Designing a minibinder against a bacterial DUF2513 domain-containing protein

A lone tyrosine sits among leucines, valines and charged side chains near the C-terminal end of our target, a bacterial DUF2513 domain-containing protein. What should a 70-residue minibinder present to this surface? Every structure and binding outcome here is a computer prediction, with nothing measured at the bench.

The target sequence: MKRNMELVRELLLLIESNNDRRELDIPDDWDREFVAYHLKILDQAGFIKNNTKWADNKPMWMFASITWEGHEFLDSIRNDDVWSKTKAGIKQKGLEIGNVPIEVLKEYAKLQMKNLFGLE

The starting binder: GSSSPESSSRFMDLLLDVMAAFQRDGGRLTPEVRRQFAEALAAMEEQGPSETMRRVALRLLRSILRRARQ

Predicted complex (target, then binder):
Amino acid sequence: MKRNMELVRELLLLIESNNDRRELDIPDDWDREFVAYHLKILDQAGFIKNNTKWADNKPMWMFASITWEGHEFLDSIRNDDVWSKTKAGIKQKGLEIGNVPIEVLKEYAKLQMKNLFGLE
Amino acid sequence: GSSSPESSSRFMDLLLDVMAAFQRDGGRLTPEVRRQFAEALAAMEEQGPSETMRRVALRLLRSILRRARQ
Repeated sequence: MKRNMELVRELLLLIESNNDRRELDIPDDWDREFVAYHLKILDQAGFIKNNTKWADNKPMWMFASITWEGHEFLDSIRNDDVWSKTKAGIKQKGLEIGNVPIEVLKEYAKLQMKNLFGLE
Repeated sequence: GSSSPESSSRFMDLLLDVMAAFQRDGGRLTPEVRRQFAEALAAMEEQGPSETMRRVALRLLRSILRRARQ
């Protein structure tokens, strides 16, 4: 499966707003195995603690909590204008955003934020 | 030059250019990739000591070296 950075951003927003004792309210039109894959890689990146429960080889109950590092990453990309500019700059170079190392993406997004809002 | 937002943006653009050349050249360390790598390193030295930017550059370059096929 291939990383989808739009889904990463949406999942972090969903997890941040959720009580970690309550199952994530995953939209019905999202593929649950694709979501489970993203929860796994977000956990591996240290952005969430994934506690998804499996039954019959399916991700039956999806639980996760966001970490401090996950909050900081989300803060760099949560603004819609910043996210749009970040995606556009990466696309203009012919890169797949999912192939950009996460720390590079975070710092690139922070520069777009500074440029957009006139900071520094 | 100094640690201005324009200098940081130029440096990040050079780092992304290295990655783009690497992808375009099939994950190989071709002369063009090496040239852009050298340009990014020179820009990092000119920008001065930003530990955050040095860490980002090293992470990107290590990622390229890990993925390189020869």

That tyrosine is the target's Y108. From binder helix 1, M12 and L16 rest against it, while M19, A20 and Q23 gather around target L95. Binder helix 3 lies across target P101, E103, V104 and E107. Each candidate is built from the best design so far, the parent, and compared with it.

1. How does L16→E stack up against the parent on predicted binding? It falls behind. The binder's L16 nestles among target K93, L95 and Y108, whereas the glutamate candidate cannot be docked with confidence. A likely reason is the cost of stripping water from a charged group in a largely nonpolar spot, even with a lysine nearby. We keep the starting design.

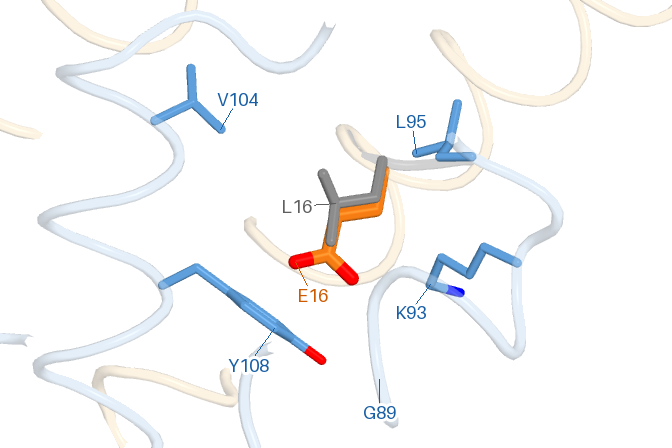
L16→E laid onto the parent's pose, with the old side chain gray, the new one orange, and target residues including K93, L95 and Y108 blue. In every panel, a dashed line is a polar contact in that particular model; the text counts only contacts that most of the models share.

2. Would you class A20→R, Q23→I and V56→Y together as enhancing, neutral or detrimental? Detrimental, by prediction. In the parent, A20 and Q23 touch target L95, Q23 hydrogen-bonds to the backbone of target G94, and V56 meets target V104 and E107. No reliable binding arrangement emerges for the candidate. Crowding by the larger side chains or loss of the hydrogen bond could be responsible, and the parent stays.

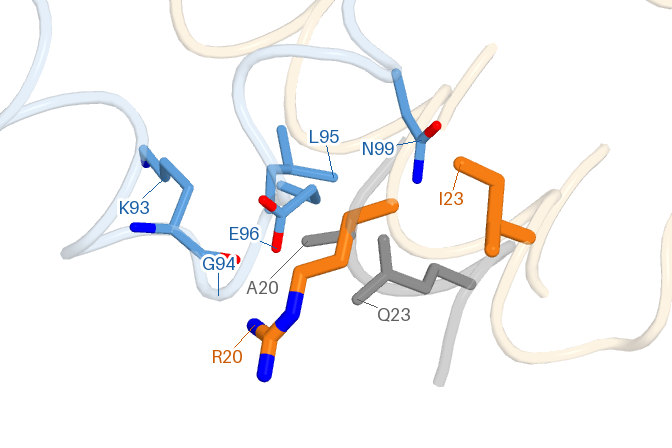
A20→R and Q23→I beside target K93, G94, L95 and E96.

3. Does a candidate with L16→M and S63→Y bind more tightly than the parent? No, it is predicted to bind about as tightly. Methionine keeps target K93 and Y108 and trades L95 for I90. Where serine only grazes target P101, tyrosine rests on it and hydrogen-bonds to the backbone of N99. Position 16 seems to accept another flexible hydrophobic residue, at least in this pairing, but neither substitution is kept.

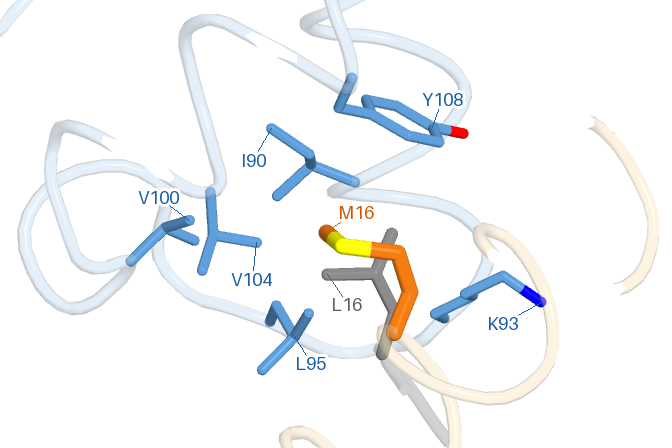
L16→M among target I90, K93, L95 and Y108.

4. What should we expect from T52→Y, V56→Y and S63→D? Probably diminished binding, so the parent stands. Its T52 and V56 fit against target E107, with V56 also on V104, and S63 brushes target P101. The candidate has no trustworthy pose. Both candidates carrying V56→Y have now lost ground, which suggests limited room there, although neither tests that substitution alone.

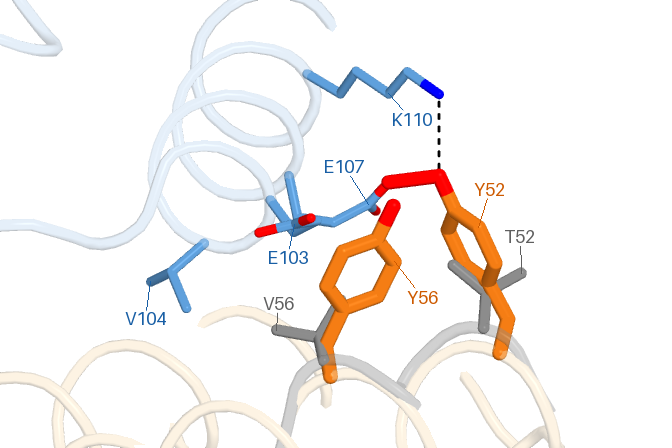
V56→Y and T52→Y facing target E103, V104, E107 and K110.

5. True or false: L60→I would boost the binder's affinity? True, predicted affinity goes up, and this candidate becomes the parent. Leucine touches target P101 and V104, while isoleucine touches only V104. Binder M19 also loses its packing against target V100, and binder R59 against target E103. These contacts do not explain the gain. Perhaps a side chain that branches nearer the backbone simply fits this space better.

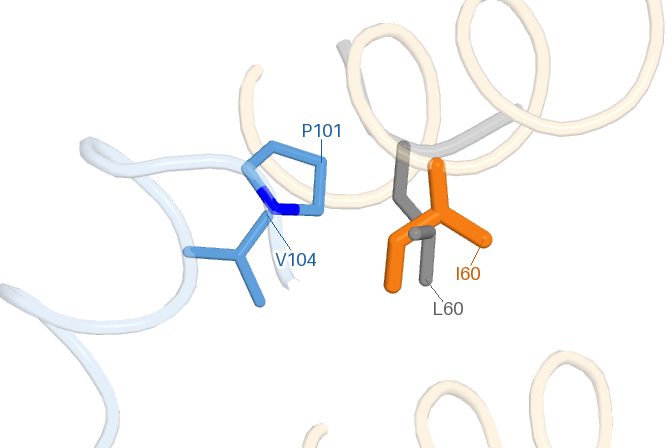
L60→I next to target P101 and V104.

6. Could M12→F, D13→F and R55→K weaken the interaction? Yes, they are predicted to, and we leave them behind. In the parent, M12 lies against target E107, Y108 and L111, D13 forms a salt bridge with target K93, and R55 pairs with target E103 and E107. In the candidate the binder shifts: F12 moves onto target E103, V104 and E107, F13 takes over the methionine's old patch, and K55 finds no lasting partner. The two rings may pull helix 1 out of register, though the lost salt bridges could matter as well.

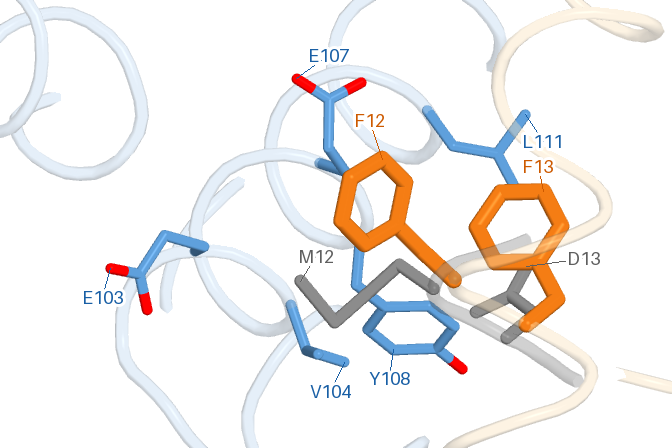
M12→F and D13→F near target V104, E107, Y108 and L111, with the parent laid onto the new pose.

7. Where does R59→L stand relative to the parent? Behind it in predicted binding, so it is not adopted. The binder's arginine forms a salt bridge with target E103, and leucine merely leans on that same glutamate. We can infer that this limited packing is too little to repay the loss of a charge pair.

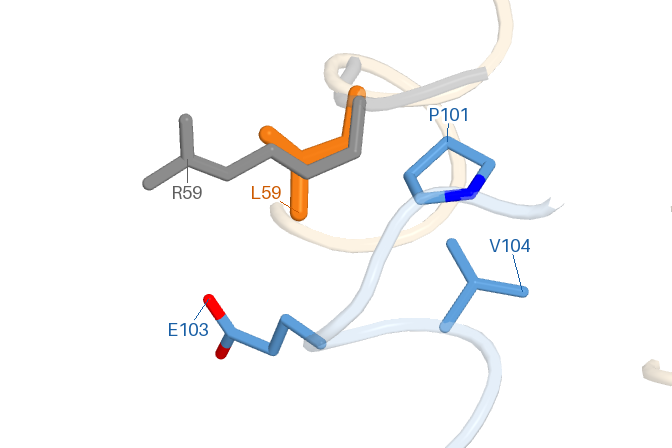
R59→L beside target P101, E103 and V104.

8. Is the combined effect of D13→Y, R55→H and S63→K enhancing, neutral or detrimental? Strongly detrimental in the prediction. The substitutions remove the aspartate that pairs with target K93 and the arginine that pairs with target E103 and E107, and they put a charge near target P101. The candidate cannot be placed reliably. Losing salt bridges on both helices is a plausible cause, but no single substitution can be blamed. The parent remains.

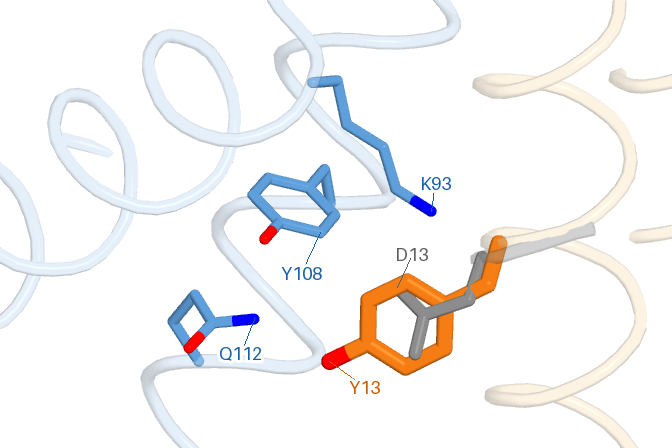
D13→Y near target K93, Y108 and Q112.

9. Do E6→R, R55→H and R67→K make the binder hold on more tightly? No, less tightly, as modelled, and none is kept. Binder position 6 makes no lasting target contact either way. R67 sits near the like charge of the target's R3, while K67 just skims target N99. H55, shorter than arginine and mostly uncharged, loses the salt bridges to target E103 and E107. All three candidates replacing R55 have fallen behind, which suggests it matters, though each carries other substitutions.

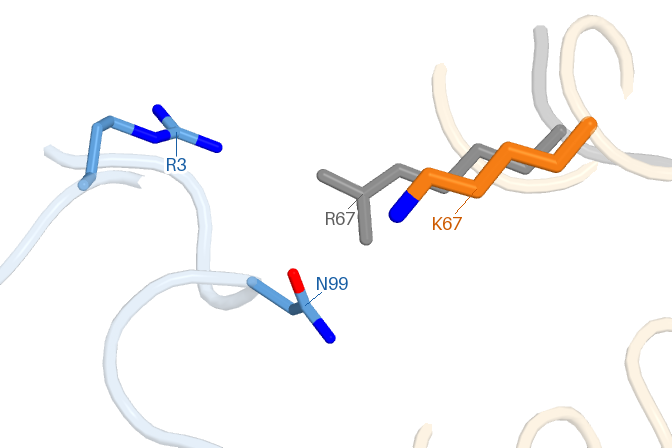
R67→K with the target's R3 and N99.

10. What is the expected binding outcome of V18→T? Probably unchanged binding. Neither valine nor the similarly shaped threonine stays in touch with the target from this position on helix 1, so the added hydroxyl presumably has little to alter at the interface. The parent keeps V18.

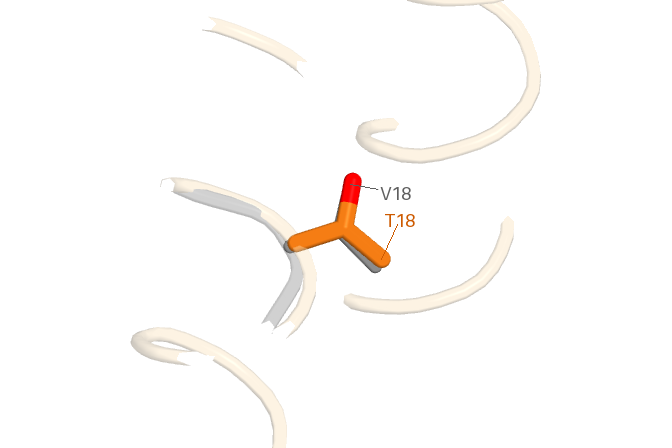
V18→T, with no target residue close enough to draw.

11. S9→I with L16→A would raise affinity: true or false? False; predicted affinity drops sharply, and the parent is retained. Its S9 only brushes target L111 and N115, whereas L16 fills the space between target K93, L95 and Y108. The candidate yields no dependable complex. Alanine's methyl group probably leaves a hollow beside the tyrosine, although the isoleucine may share responsibility.

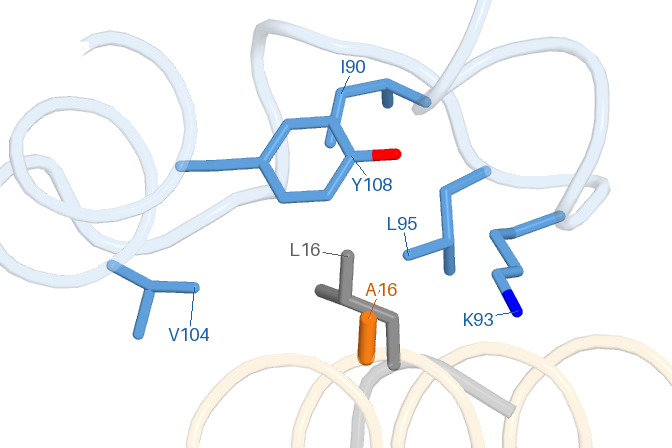
L16→A among target I90, K93, L95 and Y108.

12. Might D13→A with R59→I weaken the interaction? Unlikely; the pair is predicted to strengthen it, and both pass into the new parent. A13 gives up the salt bridge with target K93 and hardly reaches it. I59 gives up the one with target E103 but settles against P101, E103 and V104. That nonpolar contact, broader than leucine manages here, may outweigh the lost charge pair, though we cannot separate it from the effect of D13→A.

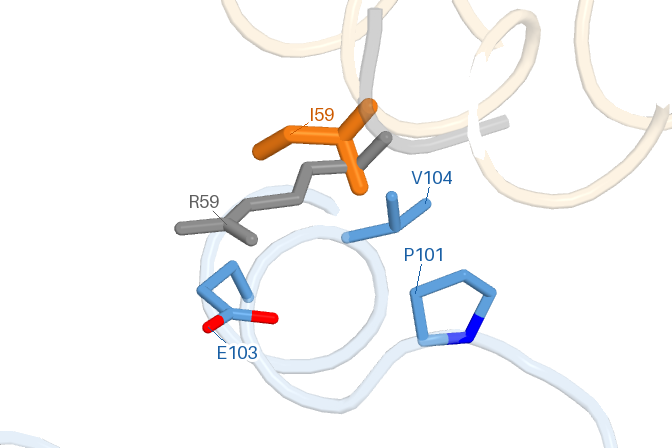
R59→I beside target P101, E103 and V104.

13. How does a candidate with P5→L, Q23→Y and R67→S compare with the parent? It comes out ahead in predicted binding, and all three carry forward. P5 has no steady partner in the parent, but L5 reaches target K114 and N115. Y23 gives up glutamine's hydrogen bonds to the backbone of target G94 and E96, keeps L95 and adds packing against N99. S67 makes no lasting contact but removes a positive charge near the target's R3. Added packing and reduced repulsion may each contribute.

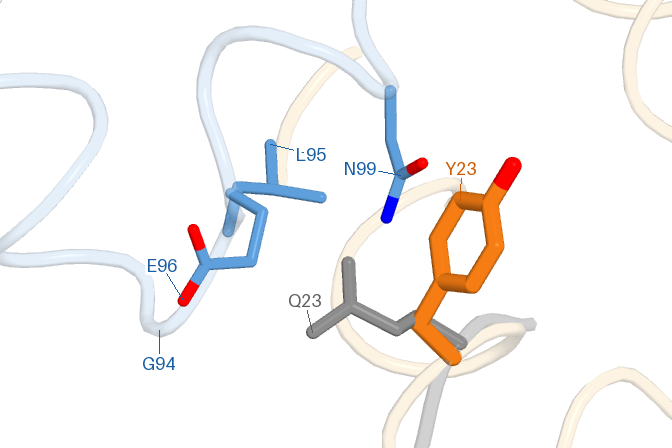
Q23→Y alongside target G94, L95, E96 and N99.

14. How would you classify S9→Q: enhancing, neutral or detrimental? Neutral for predicted affinity. Serine and glutamine both hydrogen-bond to target N115, so the longer side chain appears to do the same job. Elsewhere, binder L16 and D17 gain packing against target I90 and K93 respectively, while binder L5 slips off N115. We stay with S9.

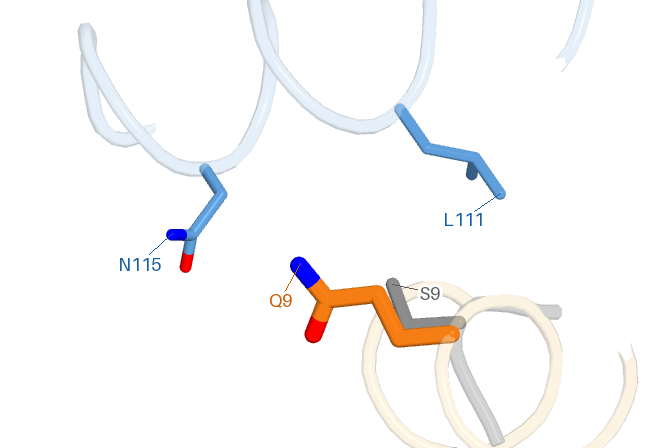
S9→Q near target L111 and N115.

15. Is binding tighter with L5→E and L16→A? No, it is predicted to be far weaker, and both are discarded. The parent's L5 lies against target K114 and N115, and its L16 against target K93, L95 and Y108. Glutamate might in principle pair with K114, but there is no credible pose in which to check. A second large loss involving L16→A points toward a need for hydrophobic bulk there, without isolating it.

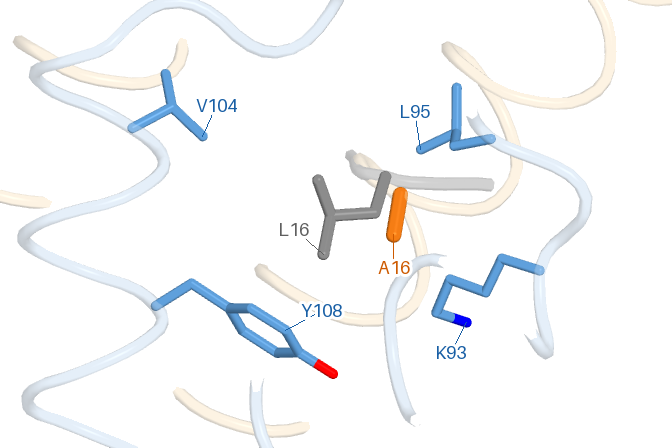
L16→A laid onto the parent's pose, with target K93, L95, V104 and Y108.

16. What outcome would you expect from M19→Y with F22→A? Probably much diminished binding, so the parent holds. Y19 keeps methionine's contacts with target L95 and P101 and adds a hydrogen bond to the backbone of N99. Binder position 22 has no regular contact with the target before or after, and binder S8 loses target L111. The contacts hardly account for so large a drop. One possibility is that F22 supports the binder's own fold.

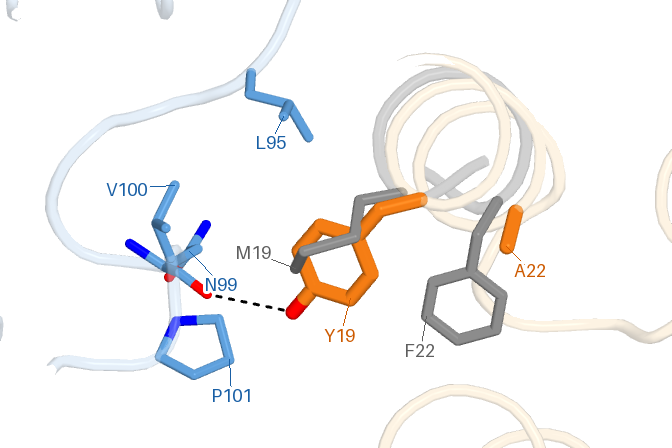
M19→Y and F22→A with target L95, N99, V100 and P101.

17. True or false: S8→D, S9→Q and M19→Y would boost affinity? False; predicted affinity stays about level, and the parent is unchanged. D8 only grazes target L111, where serine sits snugly, and Q9 preserves the hydrogen bond to target N115. Y19 again touches target L95 and P101 and bonds to the backbone of N99. Since tyrosine is tolerated here, F22→A becomes the likelier cause of the previous candidate's loss.

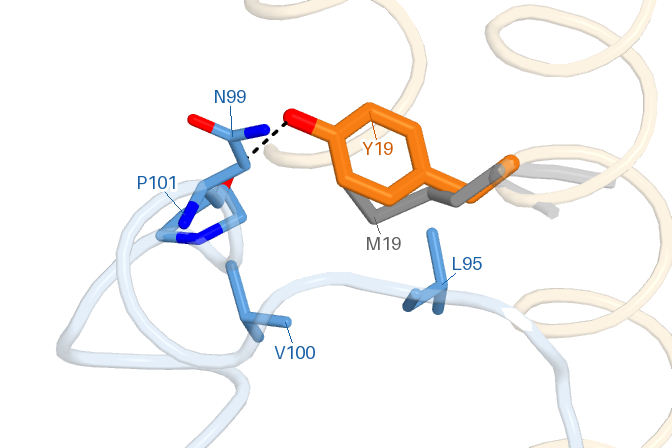
M19→Y beside target L95, N99, V100 and P101.

The best design overall is candidate 13, which carries P5→L, D13→A, Q23→Y, R59→I, L60→I and R67→S. Its predicted binding is far better than that of the starting design, and its interface is modelled with confidence.

Its sequence: GSSSLESSSRFMALLLDVMAAFYRDGGRLTPEVRRQFAEALAAMEEQGPSETMRRVALIILRSILRSARQ

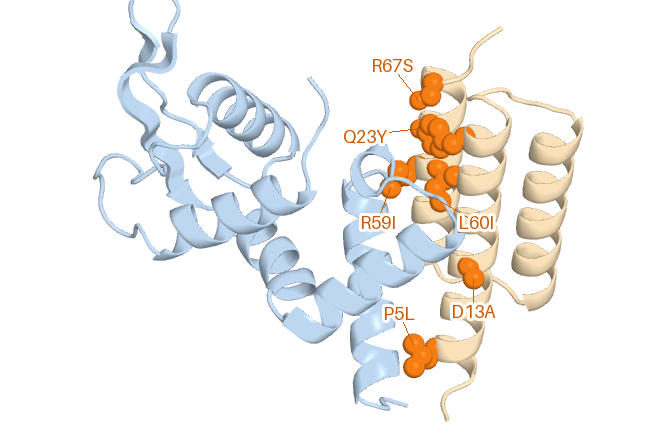
The whole final complex, with the target pale blue, the binder pale orange and the side chains that differ from the start as orange spheres.

So what does this target want from a binder? On helix 1, the predictions favor a hydrophobic center: M12 against target E107, Y108 and L111, and leucine, or perhaps methionine, at position 16 beside target K93 and Y108. Binder M19, A20 and Y23 cover target L95, with tyrosine also tolerated at 19. Toward the start of the helix, the favored design sets L5 against target K114 and N115 and S8 against L111, while serine or glutamine at 9 can hydrogen-bond to N115.

On helix 3, the predictions favor compact, branched side chains, with V56, I59 and I60 around target V104 and T52 against target E107. The best design retains salt bridges from R55 to target E107 and from D17 to target K93, and it is uncharged at position 67, where arginine would approach the target's R3.

The clearest things to avoid are glutamate at binder position 16 and leucine in place of arginine at 59, each predicted to weaken binding on its own. With less certainty, because they come in combinations, the predictions also disfavor alanine at 16, aromatic rings at 12, 13 or 56, replacing R55, and trimming F22, even though that residue makes no steady contact with the target.